# Side-chain substitutions in a nanobody against a DUF3567 protein

An isoleucine on a strand near the N terminus marked the site examined on the target, a DUF3567 domain-containing protein from Betaproteobacteria. In the starting model, the CDR3 loop of a 122-residue nanobody both packed against this residue and hydrogen-bonded to its backbone. Every structure and binding outcome here came from computational prediction, not measurement.

Target sequence: MNIIYASDNYYVVEYPAQHGYELVDKRVQRGTFFQGDVADRFARSLQDAVAAEPSEERVDEFLGSFEILLNQPLVVH

Starting nanobody: EVQLVESGGGLVQPGGSLRLSCAASGFTSLVRVMGWFRQAPGQEREFVALIRLRDGITDYEDSAKGRFTISRDNAKNTVYLQMNSLKPEDTGVYFCAAGLFSSPRATWYAYWGQGTQVTVSS

Backbone model:
Amino acid sequence: MNIIYASDNYYVVEYPAQHGYELVDKRVQRGTFFQGDVADRFARSLQDAVAAEPSEERVDEFLGSFEILLNQPLVVH
Amino acid sequence: EVQLVESGGGLVQPGGSLRLSCAASGFTSLVRVMGWFRQAPGQEREFVALIRLRDGITDYEDSAKGRFTISRDNAKNTVYLQMNSLKPEDTGVYFCAAGLFSSPRATWYAYWGQGTQVTVSS
Repeated sequence: MNIIYASDNYYVVEYPAQHGYELVDKRVQRGTFFQGDVADRFARSLQDAVAAEPSEERVDEFLGSFEILLNQPLVVH
Repeated sequence: EVQLVESGGGLVQPGGSLRLSCAASGFTSLVRVMGWFRQAPGQEREFVALIRLRDGITDYEDSAKGRFTISRDNAKNTVYLQMNSLKPEDTGVYFCAAGLFSSPRATWYAYWGQGTQVTVSS
């Protein structure tokens, strides 16, 4: 496993053998693991979101939005 | 708007050494990680080494461990790859890469240099 990103609010762990990621919200010490189609979409969308303006602020905004989607009961994947 | 310039490649005999340099310029506040990848003809770019610029943590691909050392010069926004005990299989174009994400996978790096050729042959 590899921690590929760390900020004051989040870190992201890559799990290459499982083809997955863990998004950790540091303020509440909560980690969410995802893989498969969700992991592929996460990686592509994150890279796209920061392609024009790669900054920690932009990454943290994306991660916060993605964490909300992962935890919504009505948006089950 | 980050520019990376590699240097230090060349022809060397097996067992020899080379030191590659990568100078970063432009909006370098956008860079948290720098690394090296290599590409042999007909192959994909392969991870060699990375360094996290804030804390200096490094990572290496298995065959580079013990032979290669990635380091940095904080004053110049420059990273180096010291390559010792070079083997013919180390031959390839070495690319400097930079971005926000510390991963051995090339897709996570936003900025790339043009590459420097390293040839190891007798």

Residues were numbered sequentially along each chain, not by an antibody scheme. Each design made one substitution in the template, meaning the best-ranked nanobody up to that point.

## CDR3 between the target's strands and helix

The first design, Trp108Glu, replaced a binder tryptophan that lay against target Ile4 and Tyr21 on the strands and Ala43, Leu46 and Gln47 on a helix. Its predicted effect was to weaken binding, and the starting nanobody remained the template. The variant could not be placed reliably on the target. A short, charged side chain was presumably a poor match for this largely nonpolar surface.

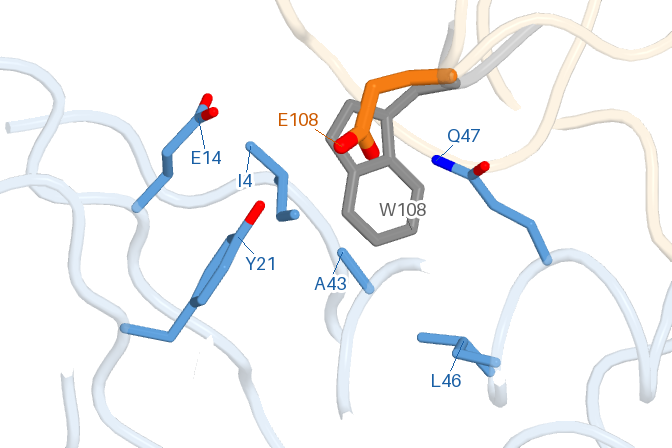
Trp108Glu laid onto the template's pose near target Ile4, Tyr21 and Leu46, with the old side chain gray, the new one orange and target residues blue. Here and below, any dashes link polar atoms that lie close in one sampled model; the discussion ignores those that don't recur across predictions.

## CDR1 beside the target loop

Leu30Gly removed a CDR1 side chain that only grazed target Pro54. The substitution greatly enhanced predicted affinity, and this design became the template. Gly30 made only marginal contact with target Pro54 and Ser55, so direct contacts did not explain the gain. Glycine may have relieved crowding or allowed a more suitable backbone conformation.

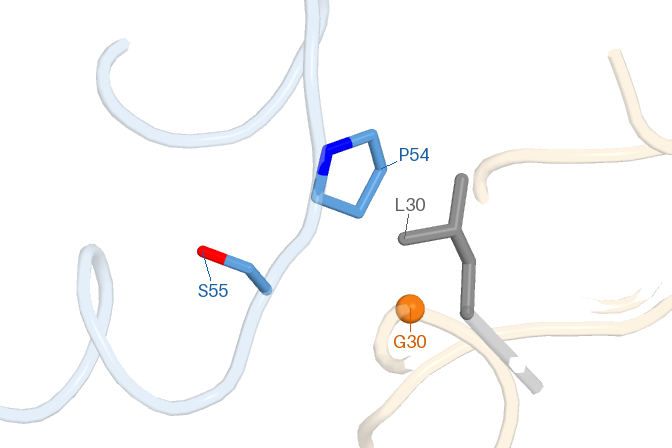
Leu30Gly beside target Pro54 and Ser55.

## The nonpolar pair in CDR3

Phe101Ile altered a binder residue whose ring rested on target Tyr5, Leu46 and Val59. The variant's predicted affinity sank below the template's. Ile101 touched target Ile4, Tyr5, Leu46 and Val50, and binder Ser29 and Arg52 gained hydrogen bonds to the target backbone. However, binder Trp108 lost target Ile4, Tyr21 and Ala43 while gaining Val50, suggesting that the branched side chain unsettled the packing of the wider loop.

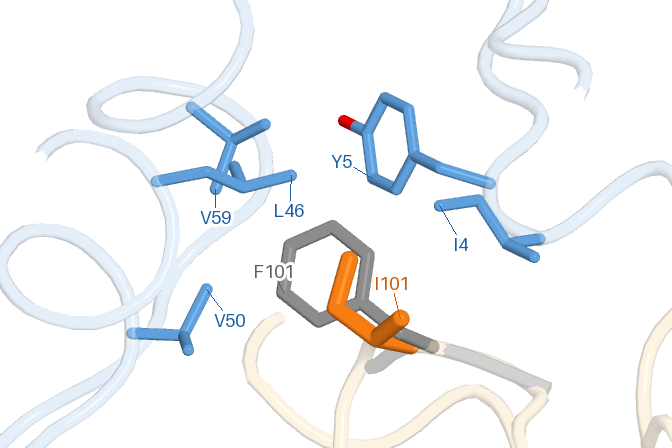
Phe101Ile among target Ile4, Tyr5, Leu46, Val50 and Val59.

Phe101Tyr added a hydroxyl to the same ring, next to target Tyr5, Leu46 and Val59. With it in place, the target was predicted to be engaged far worse than by the template. No dependable pose emerged. A likely reason was that the nonpolar pocket offered the hydroxyl neither room nor a hydrogen-bonding partner.

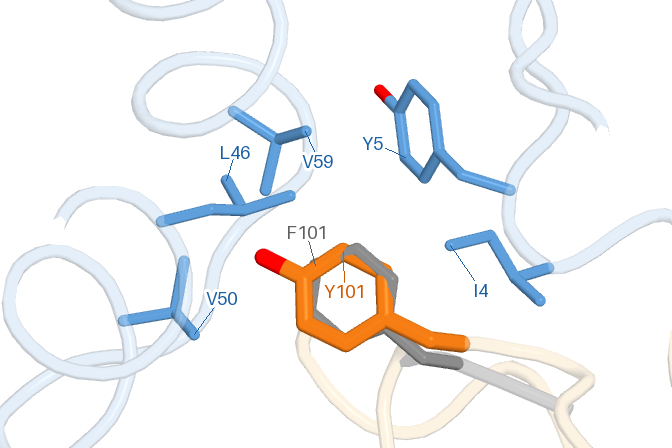
Phe101Tyr with target Tyr5, Leu46 and Val59.

Leu100Asp changed the neighbouring binder residue, which packed against target Pro54 and Ser55. The screen predicted much weaker binding, and Leu100 was kept. The bound arrangement was uncertain. Aspartate probably gave up nonpolar contact with the proline and may also have been repelled by nearby target Glu56.

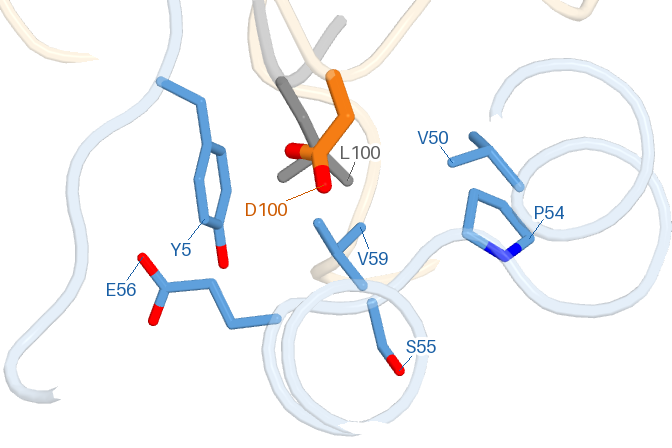
Leu100Asp near target Val50, Pro54, Ser55 and Glu56.

## The CDR1 rim

Ser29Asp introduced a negative charge where the binder's serine brushed target Pro54, Ser55 and Glu56. The variant was expected to associate about as readily as the template, which stayed unchanged. Asp29 had no persistent target contact, so its charge could probably remain in solvent at little cost.

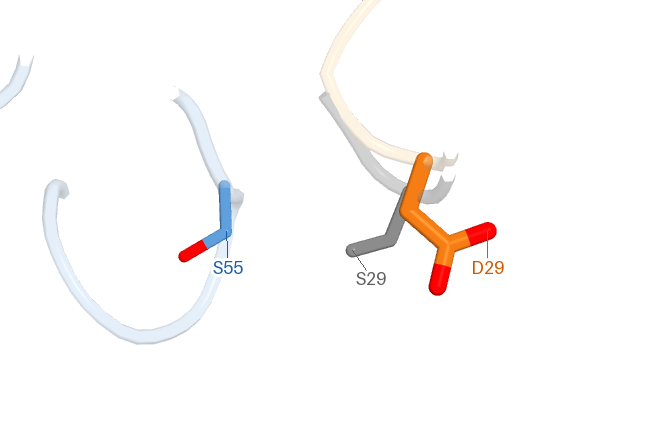
Ser29Asp beside target Ser55.

## CDR3 along the target's strands

Trp108Tyr put a smaller aromatic group in place of the binder's indole, which spanned target Ile4, Tyr21, Ala43, Leu46 and Gln47. The computed effect was a large loss of binding, and the design was set aside. The model gave no trustworthy placement. Aromatic character alone was apparently insufficient, perhaps because tyrosine covered less surface and ended in a polar group.

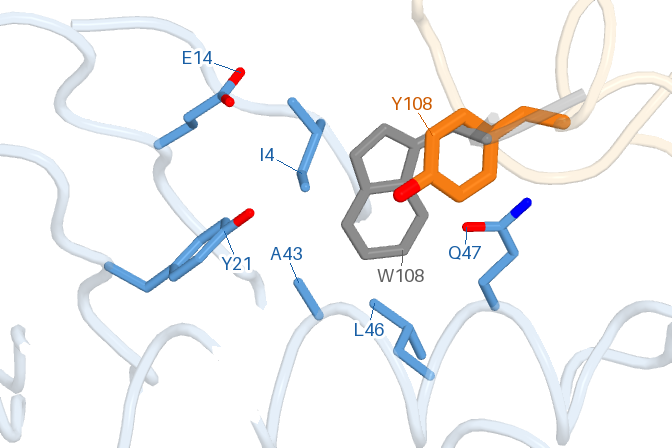
Trp108Tyr with target Ile4, Tyr21, Ala43 and Leu46.

Arg105Tyr replaced the binder arginine that formed a salt bridge with target Glu14. The substitution reduced predicted affinity and was not carried forward. Tyr105 still lay against Glu14 but could not pair with its charge, which suggested that this position contributed through electrostatics more than through packing.

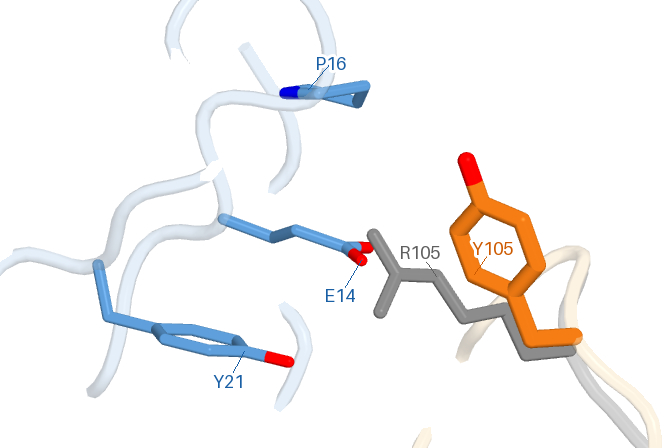
Arg105Tyr near target Glu14, Pro16 and Tyr21.

## CDR1 at the target's loop proline

Gly30Lys placed a long, positive side chain where the binder's glycine lightly touched target Pro54 and Ser55. The variant's modelled affinity fell below the template's, so glycine stayed. Lys30 formed a salt bridge with target Glu53 and packed against Pro54, yet these added contacts brought no net benefit. As both leucine and lysine ranked below glycine, small size or backbone freedom seemed to matter more here.

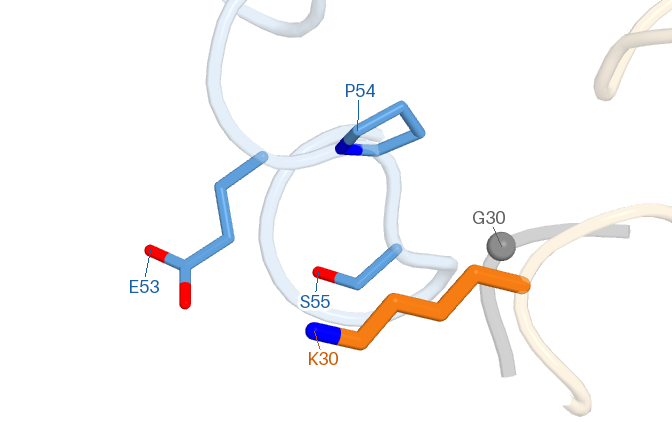
Gly30Lys beside target Glu53, Pro54 and Ser55.

## The aromatic positions of CDR3

Trp108Thr put a small, branched residue where the binder's tryptophan reached from target Ile4 and Tyr21 to the helix bearing Leu46. With threonine in place, predicted engagement was far poorer than with the template. No reliable complex was obtained. Threonine was probably too short to bridge the strands and the helix.

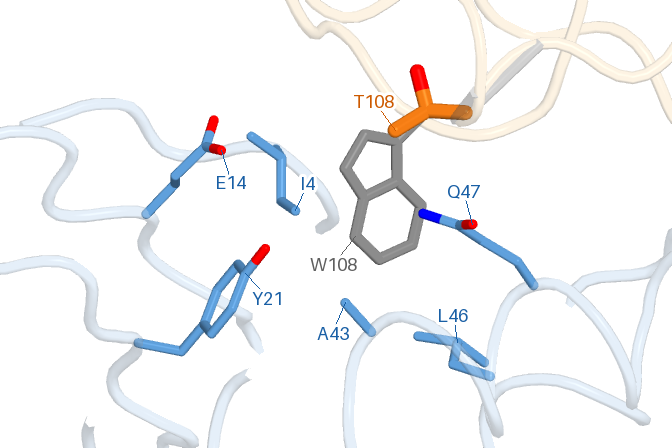
Trp108Thr laid onto the template's pose near target Ile4, Tyr21 and Leu46.

Phe101Asn exchanged the binder ring that contacted target Tyr5, Leu46 and Val59 for a small amide. The calculation indicated much weaker binding, and Phe101 was retained. The variant's position on the target was unresolved. Asparagine would be expected to underfill the pocket and to lose favourable contact with water on entering it.

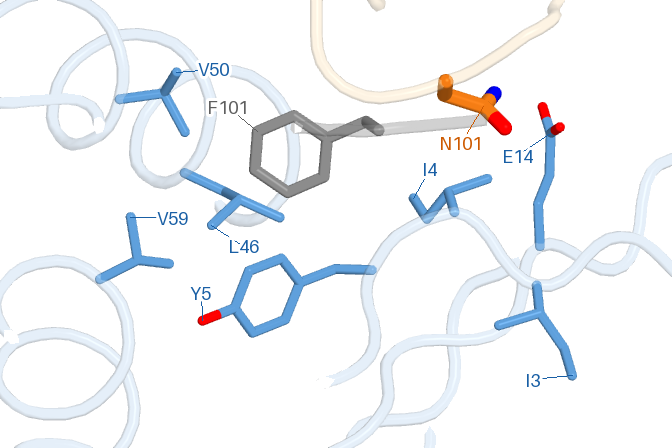
Phe101Asn among target Ile4, Tyr5, Leu46 and Val59.

Trp108Asn brought the same amide to the binder position that covered target Ile4, Tyr21, Ala43, Leu46 and Gln47. This variant was predicted to associate far less readily than the template. It too lacked a credible pose. Asparagine can donate a hydrogen bond as tryptophan does, but the missing nonpolar surface was probably what counted.

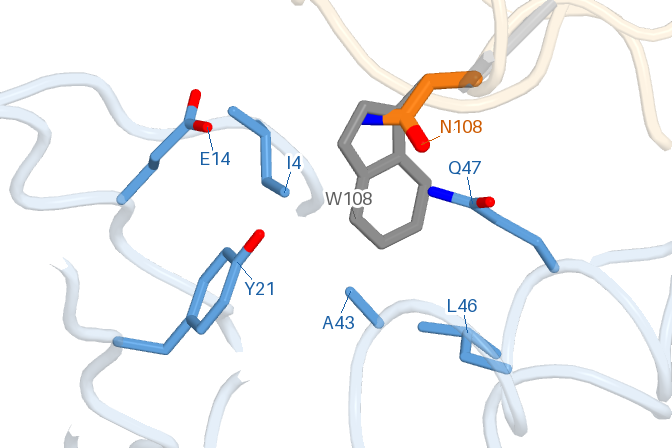
Trp108Asn laid onto the template's pose near target Ile4, Tyr21 and Gln47.

## CDR1 near target Ser55

Ser29His enlarged the binder residue that skimmed target Pro54, Ser55 and Glu56. It left predicted binding essentially as it was and was not adopted. His29 made only glancing contact with target Pro54 and Ser55, while binder Gly30 gained a backbone-to-backbone hydrogen bond with Pro54. The position appeared exposed enough to accommodate a ring.

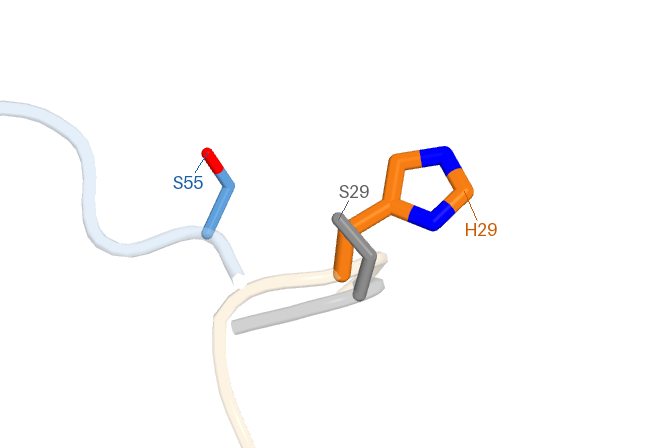
Ser29His beside target Ser55.

## CDR3 along the target helix

Trp108Phe substituted a plain phenyl ring for the binder indole lying across target Ile4, Tyr21, Ala43, Leu46 and Gln47. The substitution lowered computed affinity, and tryptophan was kept. Phe108 held on to Ile4 and Tyr21, and binder Ser103 gained contact with Ile4, but the ring no longer reached the helix. The larger indole seemed necessary to span both surfaces. Phenylalanine cost less than tyrosine had, consistent with a penalty for the hydroxyl.

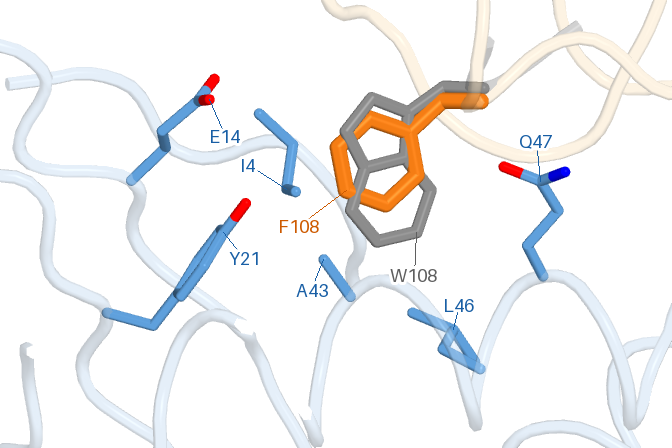
Trp108Phe with target Ile4, Tyr21, Ala43, Leu46 and Gln47.

Ala110Leu extended a binder side chain that scarcely reached target Pro54. The variant's predicted affinity rose above the template's, and it became the new template, carrying both Gly30 and Leu110. The leucine packed against target Val50 and Ala51. In CDR1, Ser29 gained a hydrogen bond to the backbone of target Pro54 and contact with Ser55, and the Gly30 backbone also bonded to that of Pro54. Leucine probably covered a nonpolar patch beyond alanine's reach and may have helped to seat CDR1.

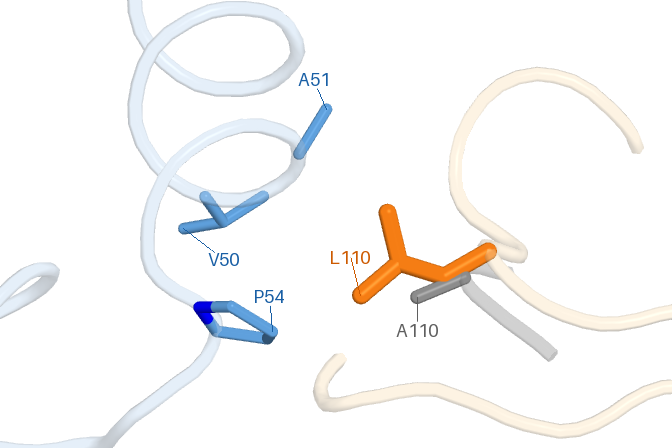
Ala110Leu near target Val50, Ala51 and Pro54.

## The CDR1 and CDR2 edges

Ser29Ile replaced the binder serine that now hydrogen-bonded to the backbone of target Pro54 and rested against Ser55. With isoleucine in place, the target was modelled as being engaged about as well as by the template, which was retained. Ile29 only grazed Pro54, implying that the serine's contacts had contributed little.

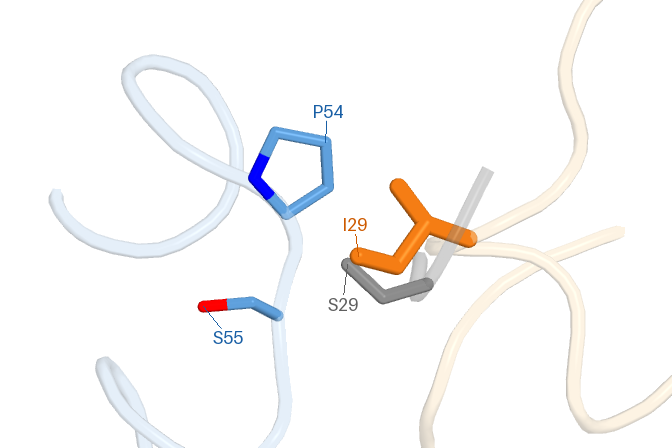
Ser29Ile beside target Pro54 and Ser55.

Asp59Gln removed the charge from a binder CDR2 residue in marginal contact with target Asn2. The screen predicted essentially unchanged binding, and the template kept aspartate. Gln59 touched Asn2 just as lightly, so the position was probably too peripheral for the change to matter.

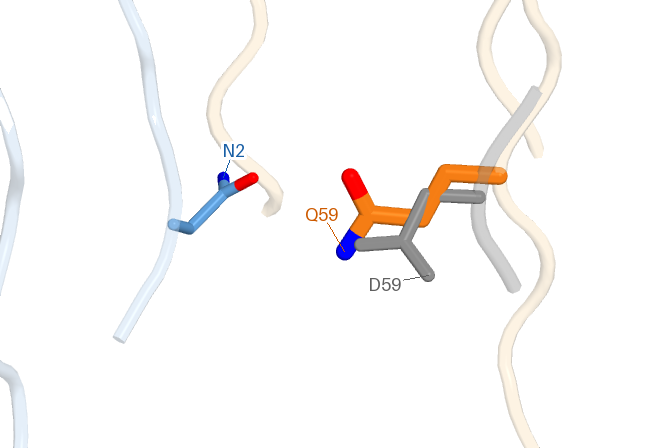
Binder Asp59Gln beside target Asn2.

## CDR3 at the end of the helix

Leu110Pro altered the binder leucine that sat against target Val50 and Ala51. The variant was expected to associate far less readily than the template and was not kept. Pro110 made no lasting target contact, binder Leu100 lost target Val50, and binder Ser29 lost its contacts with target Pro54 and Ser55, although binder Tyr111 gained packing against Pro54. Besides removing leucine's reach, proline may have distorted the CDR3 backbone.

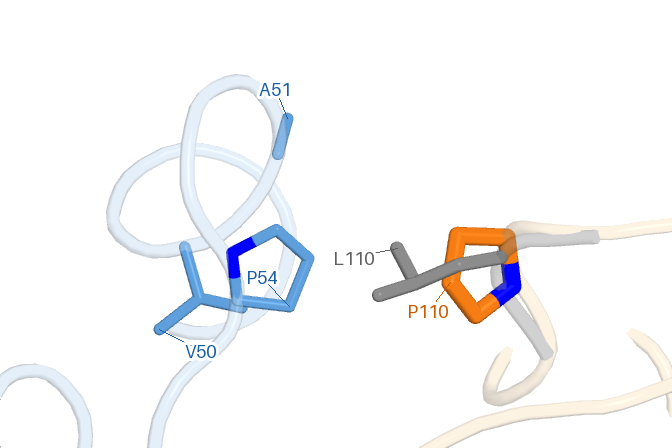
Leu110Pro near target Val50, Ala51 and Pro54.

## The whole interface

The best design overall was Leu30Gly+Ala110Leu. It ranked far above the starting nanobody in predicted binding, and its interface was modelled with moderate confidence.

Final nanobody: EVQLVESGGGLVQPGGSLRLSCAASGFTSGVRVMGWFRQAPGQEREFVALIRLRDGITDYEDSAKGRFTISRDNAKNTVYLQMNSLKPEDTGVYFCAAGLFSSPRATWYLYWGQGTQVTVSS

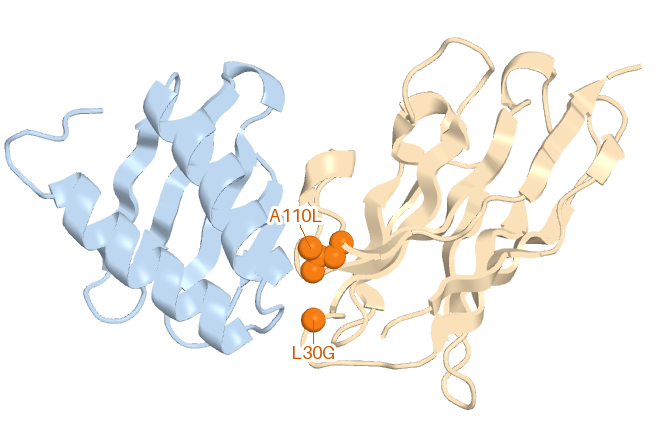
The final complex, with the target pale blue, the binder pale orange and the Leu30Gly+Ala110Leu positions as orange spheres.

The predictions favoured an interface carried by nonpolar CDR3 side chains. Binder Trp108 spanned the target's strands and helix, Phe101 filled the pocket lined by target Ile4, Tyr5, Leu46, Val50 and Val59, and Leu100 and Leu110 covered the target surface around Val50 and Pro54. Next to this core, a positive charge at binder position 105 was preferred opposite target Glu14, as was glycine at position 30 beside the target loop. The final model also paired binder Arg32 with target Glu56 and showed hydrogen bonds from binder Ser102, Ser103 and Thr107 to the target's N-terminal strand, Glu14 and Gln47, respectively, though none of these positions was varied.

Binder positions 29 and 59 tolerated the substitutions tried but gained nothing from them. The predictions disfavoured smaller or more polar residues at 101 and 108, even tyrosine, along with aspartate at 100, loss of the charge at 105, long side chains at 30 and proline at 110.